Target, a DNA-binding transcriptional regulator of the PadR family from Bacillales: MIPISHEVYRMDRELMKGSIDILLLSEIITQDKYGFEIMESLKKKSADTYYMSEGTLYTALKRNELKGLVVSYWTKVKGSGRRKYYHITDAGCTQLIKQLAEWQKLNSIIRRCSALNEKSSC

Starting minibinder: MSILEQLLIFAKIIYAAAKEAEKNAKKGGHHSPKRRKLIKLIIELGTDFYESLMKFAKKEENQ

Here is the predicted structure of the unmutated complex.
Amino acid sequence: MIPISHEVYRMDRELMKGSIDILLLSEIITQDKYGFEIMESLKKKSADTYYMSEGTLYTALKRNELKGLVVSYWTKVKGSGRRKYYHITDAGCTQLIKQLAEWQKLNSIIRRCSALNEKSSC
Amino acid sequence: MSILEQLLIFAKIIYAAAKEAEKNAKKGGHHSPKRRKLIKLIIELGTDFYESLMKFAKKEENQ
């Protein structure tokens, strides 16, 4: 009998790899955003229970830009500064659909693991 | 933090993003047909995932 924790652990690794991208693309599809705006939006939407580090954010943004899933552009902000905004591409939209479909598979597995736990606890 | 707790946090974030996207679409934002399809799918998938996890979490509390 394989422990349920083994299957959940493997799904956790895949969830973490994919959920950073899902969170990022989902934030940008609502409207183009710059890096700190994404971090603050995620924090707000999680009721201050999740904060994405700058390292995680910019590593993921760079990865997705290299894959053609997002594009960046500079805008001039008041004064002499500029801000880098990110826009989701059509390829990024397609990838987000794929990743959400993978979440549906995970959801099915979680439900089946929950049913097994209920029966085994009897 | 448990795996279930992480999933609930992420599902909540995706659900909130789906609601934001739905609101933006209704404010007369013009999206491409592909983007409109994506927003619809995000709302459906995010809602289904969130509701399924909440039902599972509620069952765990009652046991």

The site was largely helical. The binder's first helix lay against target L23, K45 and Y50, its second ran along the target helix from C93 to S114, and both touched target W103. Every effect described here was computed from predicted structures, and none was confirmed by experiment. Each design was made from, and compared with, the best one so far, the baseline. Edited positions always belong to the binder.

The first design changed F to G at position 10 and I to V at 42. F10 had rested on target M16, S19, L23, Y50 and W103, and I42 on L96 and L100. Predicted affinity came out about even with the baseline, which stayed. G10 only grazed target L23 and W103, while V42 kept its partners and added I97. Either the ring mattered less than its contacts suggested, or the valine compensated.

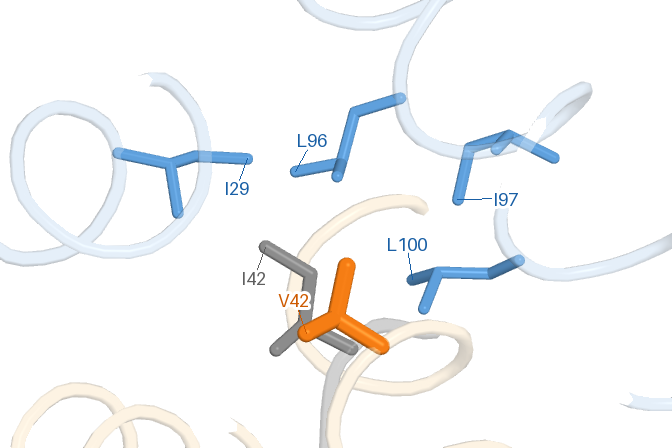
I to V at position 42 near target I29, L96, I97 and L100, with the old side chain gray, the new one orange and target residues blue. Here and below, any dashes link polar atoms that lie close in one sampled model; a bond that most other predictions lack is treated as absent in the text.

Next came L to A at position 38, where the leucine had touched target C93 and I97. This mutant was predicted to bind far more avidly and became the baseline. A38 kept only I97, but its neighbors made new contacts: binder S32 hydrogen-bonded to target D90, R35 met C93 and K37 met I97. Trimming the leucine probably let this end of the helix settle differently against the target.

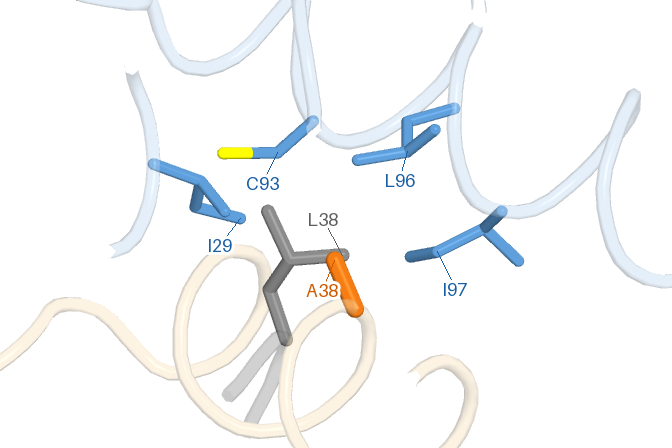
L to A at position 38, with target I29, C93, L96 and I97.

L to G at position 45 removed a side chain lying against target L100, W103 and Q104. Think of it as a large downgrade to predicted binding. G45 barely reached Q104. The edit presumably uncovered a hydrophobic patch, and glycine may also have loosened the helix.

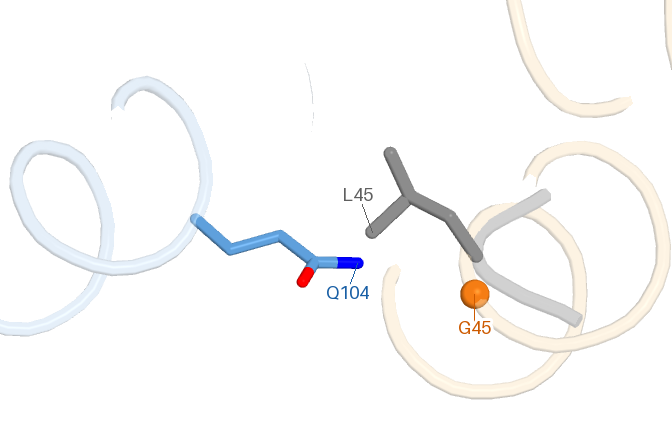
L to G at position 45 near target Q104, with the old binder laid onto the new pose.

One turn along, F to A at position 49 took away a ring that spanned target W103, L106, N107 and I110. Modelled affinity sank below the baseline. A49 retained only W103, and binder S52 lost its hydrogen bond to target N107. A methyl group was evidently too short to cover this surface.

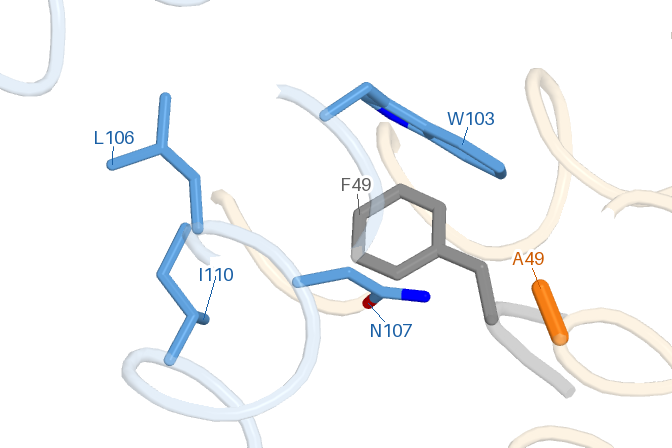
F to A at position 49, with target W103, L106, N107 and I110.

The following design combined Q to Y at position 6, A to Y at 16, A to T at 38 and L to N at 45. The old residues had touched, in turn, target M16, K45, I97 and the patch of L100, W103 and Q104. Computed affinity came out behind. Y6 gained a hydrogen bond to target S19 and T38 spread onto I29, C93 and L96, but the binder's N45 merely brushed Q104. Given the glycine result, position 45 was the likeliest cause, though it was not isolated.

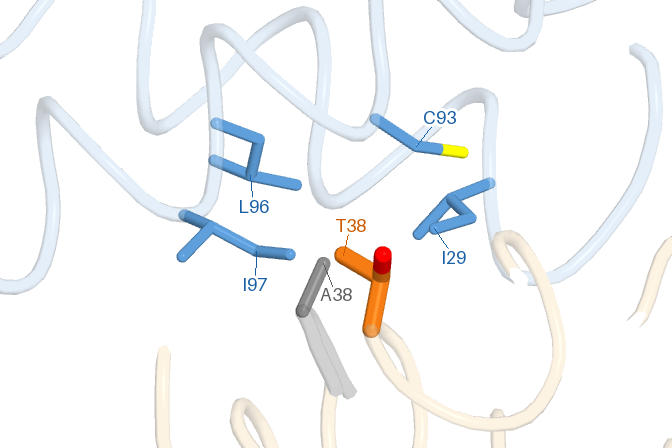
A to T at position 38, with target I29, C93, L96 and I97.

F to Y at position 10 added a hydroxyl to a ring that, in this baseline, sat on target S19, I22, L23 and W103. The mutant was expected to bind much as the baseline did, and was not kept. Y10 exchanged I22 for M16 and Y50 without forming a hydrogen bond, another sign that this position was tolerant.

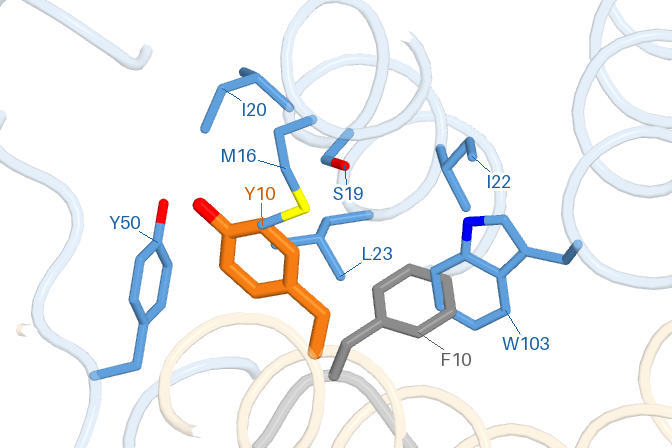
F to Y at position 10, with target M16, S19, I22, L23, Y50 and W103.

The same edit, F to Y, was then made at position 49, over target W103, L106, N107 and I110. Here it was a predicted downgrade. Y49 held W103 and N107 but left L106 and I110. Those aliphatic side chains offer a hydroxyl no partner, which may have pushed the ring aside.

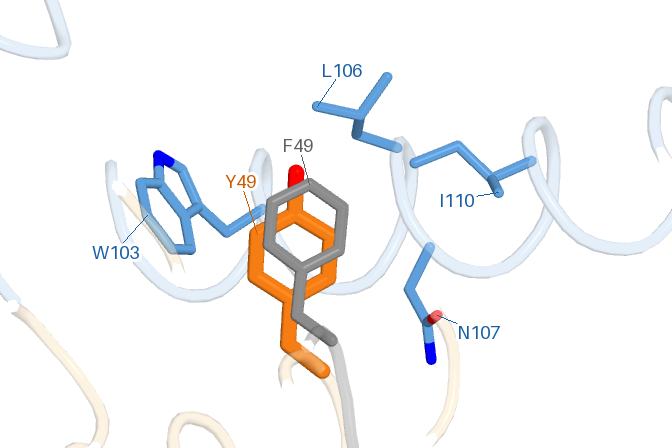
F to Y at position 49, with target W103, L106, N107 and I110.

Another design carried I to Q at position 13, A to Q at 16, D to Y at 48 and F to W at 49. I13 had nestled among target L23, L42, K45, S46 and Y50, and A16 against K45. D48 had grazed target N107, and F49 had covered W103, L106, N107 and I110. Predicted affinity fell below the baseline. Q13 hydrogen-bonded to the backbone of target L42 but lost Y50, and Y48 found no lasting partner. W49 moved toward L100 and hydrogen-bonded to Q104, giving up L106 and I110. The new polar bonds apparently did not repay the lost packing.

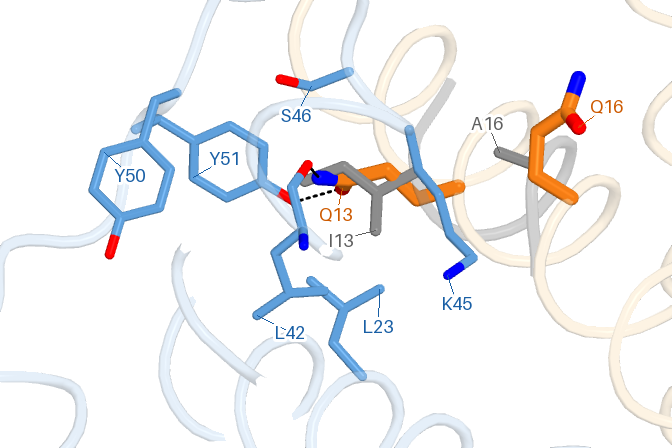
I to Q at position 13 and A to Q at 16, with target L23, L42, K45, S46 and Y50.

Q to A at position 6 was paired with F to L at 49. The glutamine had touched target M16, and the phenylalanine its usual patch from W103 to I110. This variant came out behind in computed affinity. A6 lost contact, and L49 reached only target W103 and N107. Position 6 may have contributed, but every replacement of F49 had now let go of L106 and I110, which suggested that shape mattered as well as hydrophobicity.

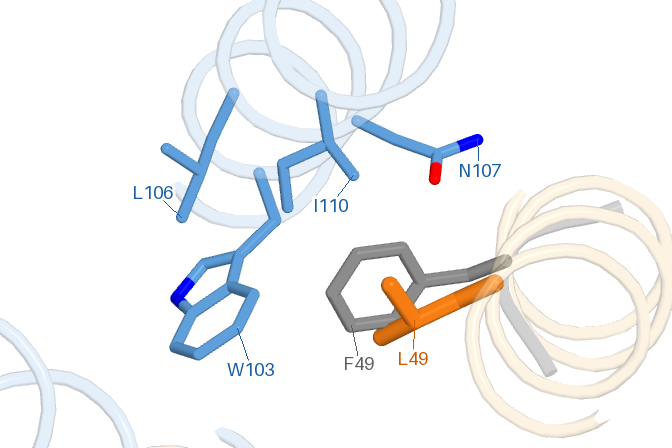
F to L at position 49, with target W103, L106, N107 and I110.

S to E at position 52 replaced a serine hydrogen-bonded to target N107. The mutant was predicted to bind less avidly. E52 lost that bond and only skimmed target R111, forming no salt bridge. Glutamate is longer and cannot donate a hydrogen bond, so it probably suited the nearby amide poorly.

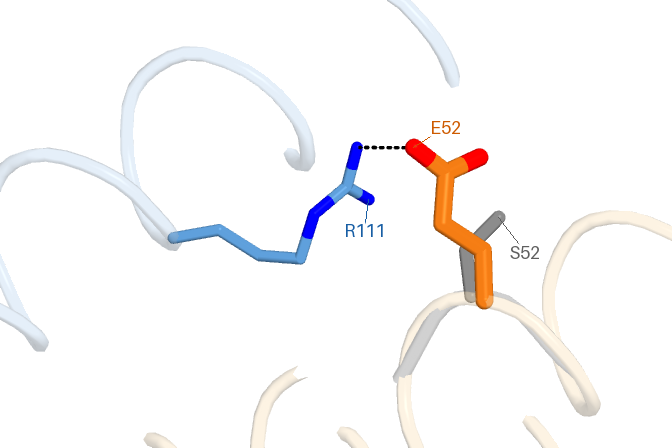
S to E at position 52 near target R111, with the old binder laid onto the new pose.

The next design changed E to M at position 20, I to V at both 39 and 42, and E to S at 60. E20 had made salt bridges with target K33 and K45 and a hydrogen bond to T30, despite lying near E27. I39 had touched target I29, I42 had touched S26, and E60 had no regular partner. Together they were a large downgrade to modelled binding. V39 kept I29 and V42 moved to L96, but M20 held on to nothing. Losing the glutamate's polar network was the most plausible cause, although the other edits could not be excluded.

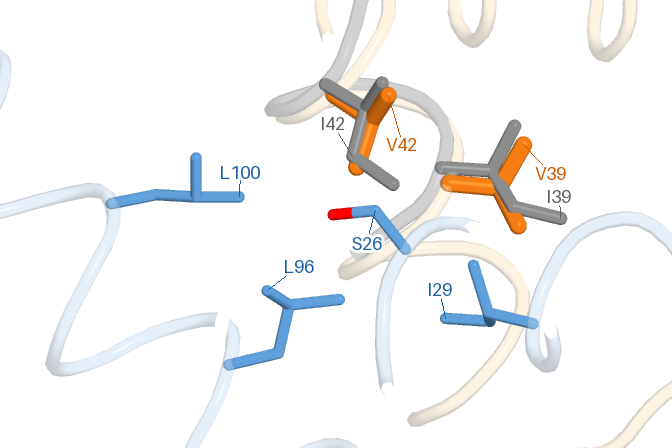
I to V at positions 39 and 42, with target S26, I29, L96 and L100.

Then came N to H at position 24, K to E at 37, L to Y at 53 and F to Y at 56. N24 had hydrogen-bonded to the backbone of target T30, K37 had leaned on I97, and L53 and F56 had shared I110. Expected affinity dropped below the baseline. H24 touched T30 without the bond and Y53 left the target, while E37 and Y56 kept their partners. Either loss could have counted, as could the charge reversal.

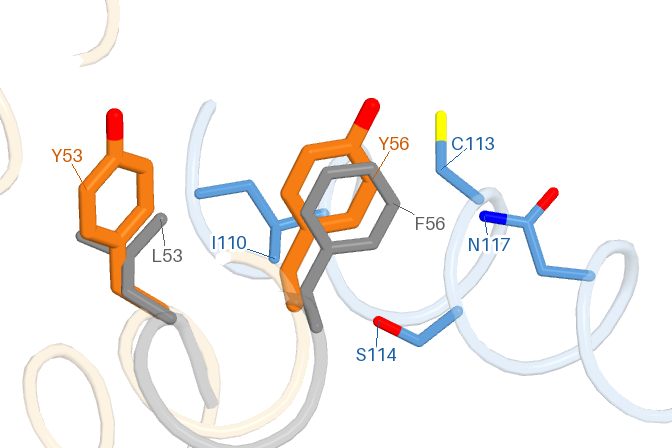
L to Y at position 53 and F to Y at 56, with target I110, C113, S114 and N117.

A to G at position 17 deleted a methyl group resting on target K45. Predicted affinity came out behind. G17 scarcely touched the lysine, so the cost probably lay in that small loss of packing, in glycine's poor helix propensity, or in both.

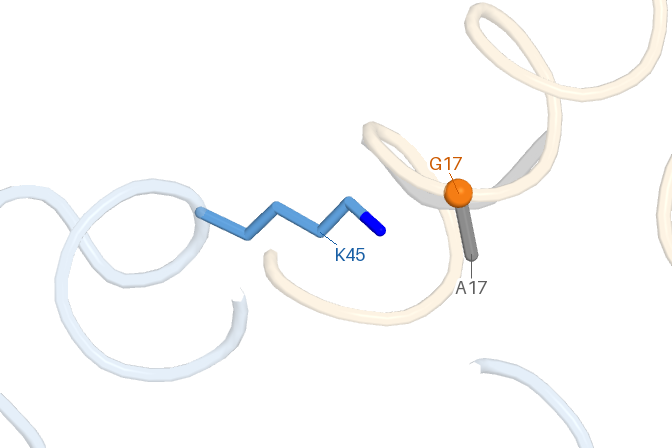
A to G at position 17, with target K45.

A to L at position 21 was combined with A to R at 38. The alanines had, respectively, grazed target T30 and rested on I97. The mutant was expected to bind about as well as the baseline, which stood. The pose shifted, with L21 on target I29 and T30, and R38 making a salt bridge to D90 and a hydrogen bond to T94. Binder S32 lost its bond to D90, so gains and losses may have cancelled. A long side chain could evidently be accommodated at 38, at least with this shift.

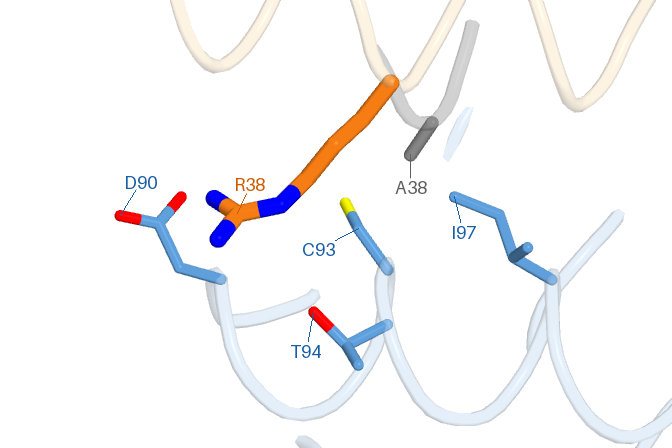
A to R at position 38 near target D90, C93, T94 and I97, with the old binder laid onto the new pose.

The next set was F to W at position 10, R to W at 35, A to Y at 38 and F to D at 56. F10 had lain on target S19, I22, L23 and W103. R35 had touched target C93 and I29 and bonded to the latter's backbone, while A38 had met I97 and F56 had met I110. Think of the set as a severe downgrade to predicted binding. W10 lost I22, W35 lost the bond and C93, and Y38 reached across to target S26, I29, L96 and L100. D56 left I110 and brought its negative charge near target E118. Crowding and repulsion were both plausible, but could not be separated.

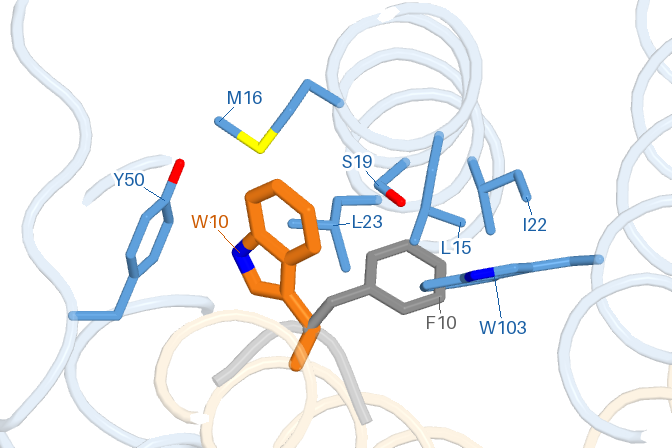
F to W at position 10, with target M16, S19, I22, L23, Y50 and W103.

E to R at position 44 reversed the charge of a residue with no consistent target contact. Computed affinity slipped below the baseline. R44 made no stable contact either. Binder L45 lost touch with target W103, but the contacts did not really explain the result.

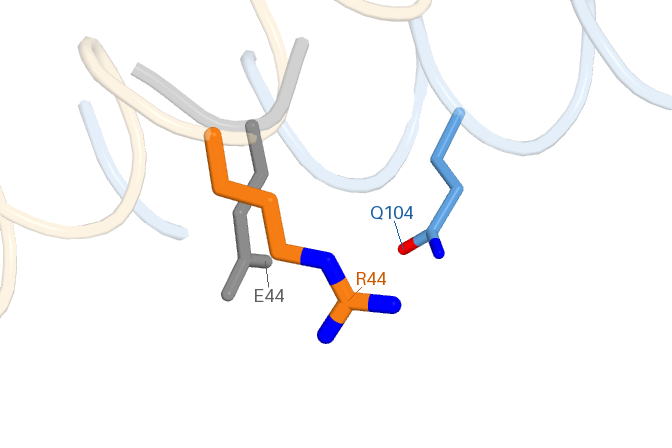
E to R at position 44, with target Q104.

R to K at position 35 came with L to F at 45. The arginine had touched target I29 and C93 and bonded to the I29 backbone, and the leucine had covered L100, W103 and Q104. Predicted affinity came out ahead, and this design became the baseline. Both new residues kept the same partners, and binder I42 regained target L96. A broader ring at 45 may have filled the patch better, consistent with the glycine and asparagine results, but the lysine could share the credit.

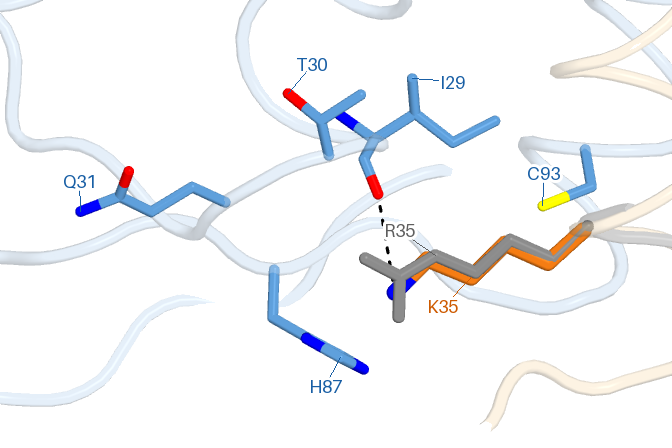
R to K at position 35, with target I29, T30, Q31, H87 and C93.

On that baseline, the edits were A to N at position 21, which had no steady partner, and F to L at 56, which had touched target I110 and C113. This mutant was predicted to bind about equally well and was not carried forward. N21 hydrogen-bonded to the backbone of target S26, while L56 only brushed I110 and S114. The polar gain may have offset the thinner packing.

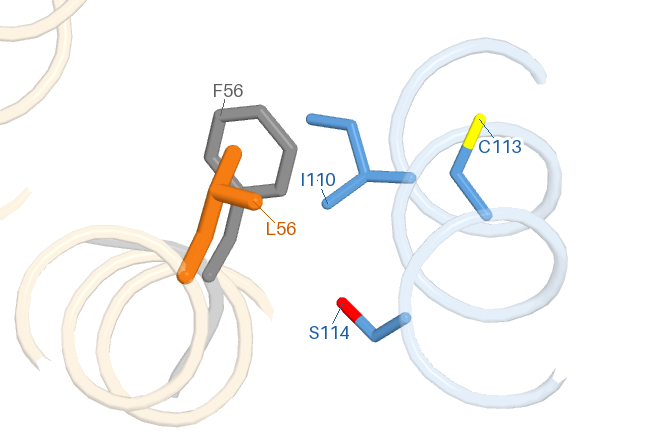
F to L at position 56, with target I110, C113 and S114.

A further design changed I to L at position 3, K to I at 34, K to R at 37 and S to N at 52. I3 had touched target Y9 and D12, K34 had touched D90 and bonded to T94, K37 had lain on I97, and S52 had bonded to N107 beside R111. The combination was an upgrade to modelled binding and became the baseline. L3 kept Y9, R37 kept I97, and I34 settled onto target D90, C93 and I97. N52 preserved the bond to target N107, and binder D48 added another. Better hydrophobic cover at 34 and firmer bonding to N107 were both reasonable explanations, though no edit was tested alone.

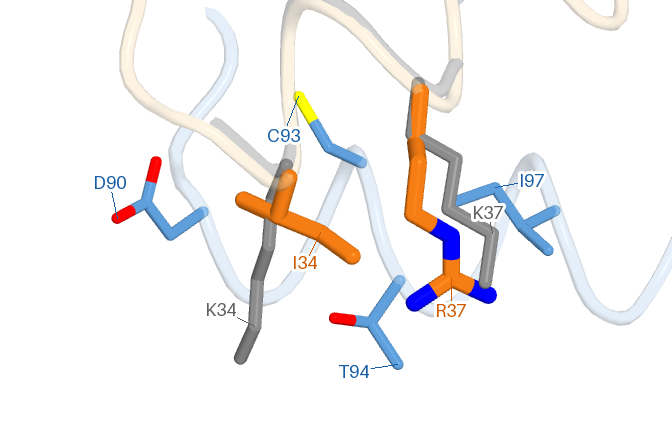
K to I at position 34 and K to R at 37, with target D90, C93, T94 and I97.

That design was the best overall, with a confidently modelled interface and predicted binding far better than at the start. It carried L3, I34, K35, R37, A38, F45 and N52.

Final minibinder: MSLLEQLLIFAKIIYAAAKEAEKNAKKGGHHSPIKRRAIKLIIEFGTDFYENLMKFAKKEENQ

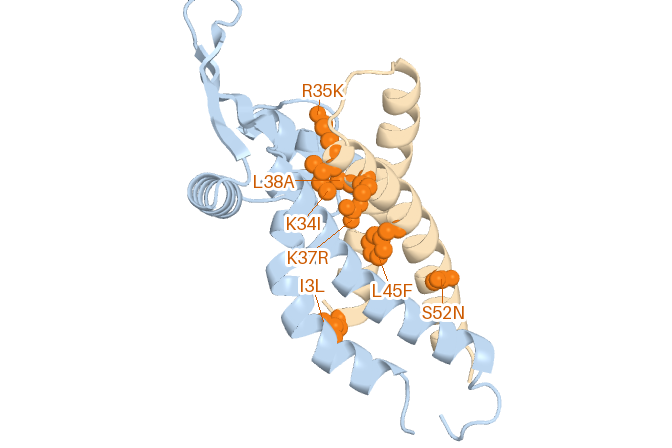
The whole final complex, with the target pale blue, the binder pale orange and side chains that differ from the start as orange spheres.

The predictions favored a binder whose second helix covered the target's hydrophobic stripe from C93 to I110. Position 45 wanted a large nonpolar side chain over target L100 and W103, and position 49 wanted phenylalanine, the only residue tried there that reached L106 and I110. Alanine did much better than leucine at 38, next to target I97. A neutral hydrogen-bonding residue, serine or asparagine, suited position 52 opposite target N107. On the first helix, the predictions favored keeping A17 against target K45 and, on evidence from combined edits only, a hydrophobic I13 and an acidic E20. Position 10 was forgiving despite its broad contacts. They argued against glycine at 17 or 45, tyrosine or alanine at 49, glutamate at 52 and arginine at 44, and more tentatively against an acid at 56 or several bulky aromatics added at once.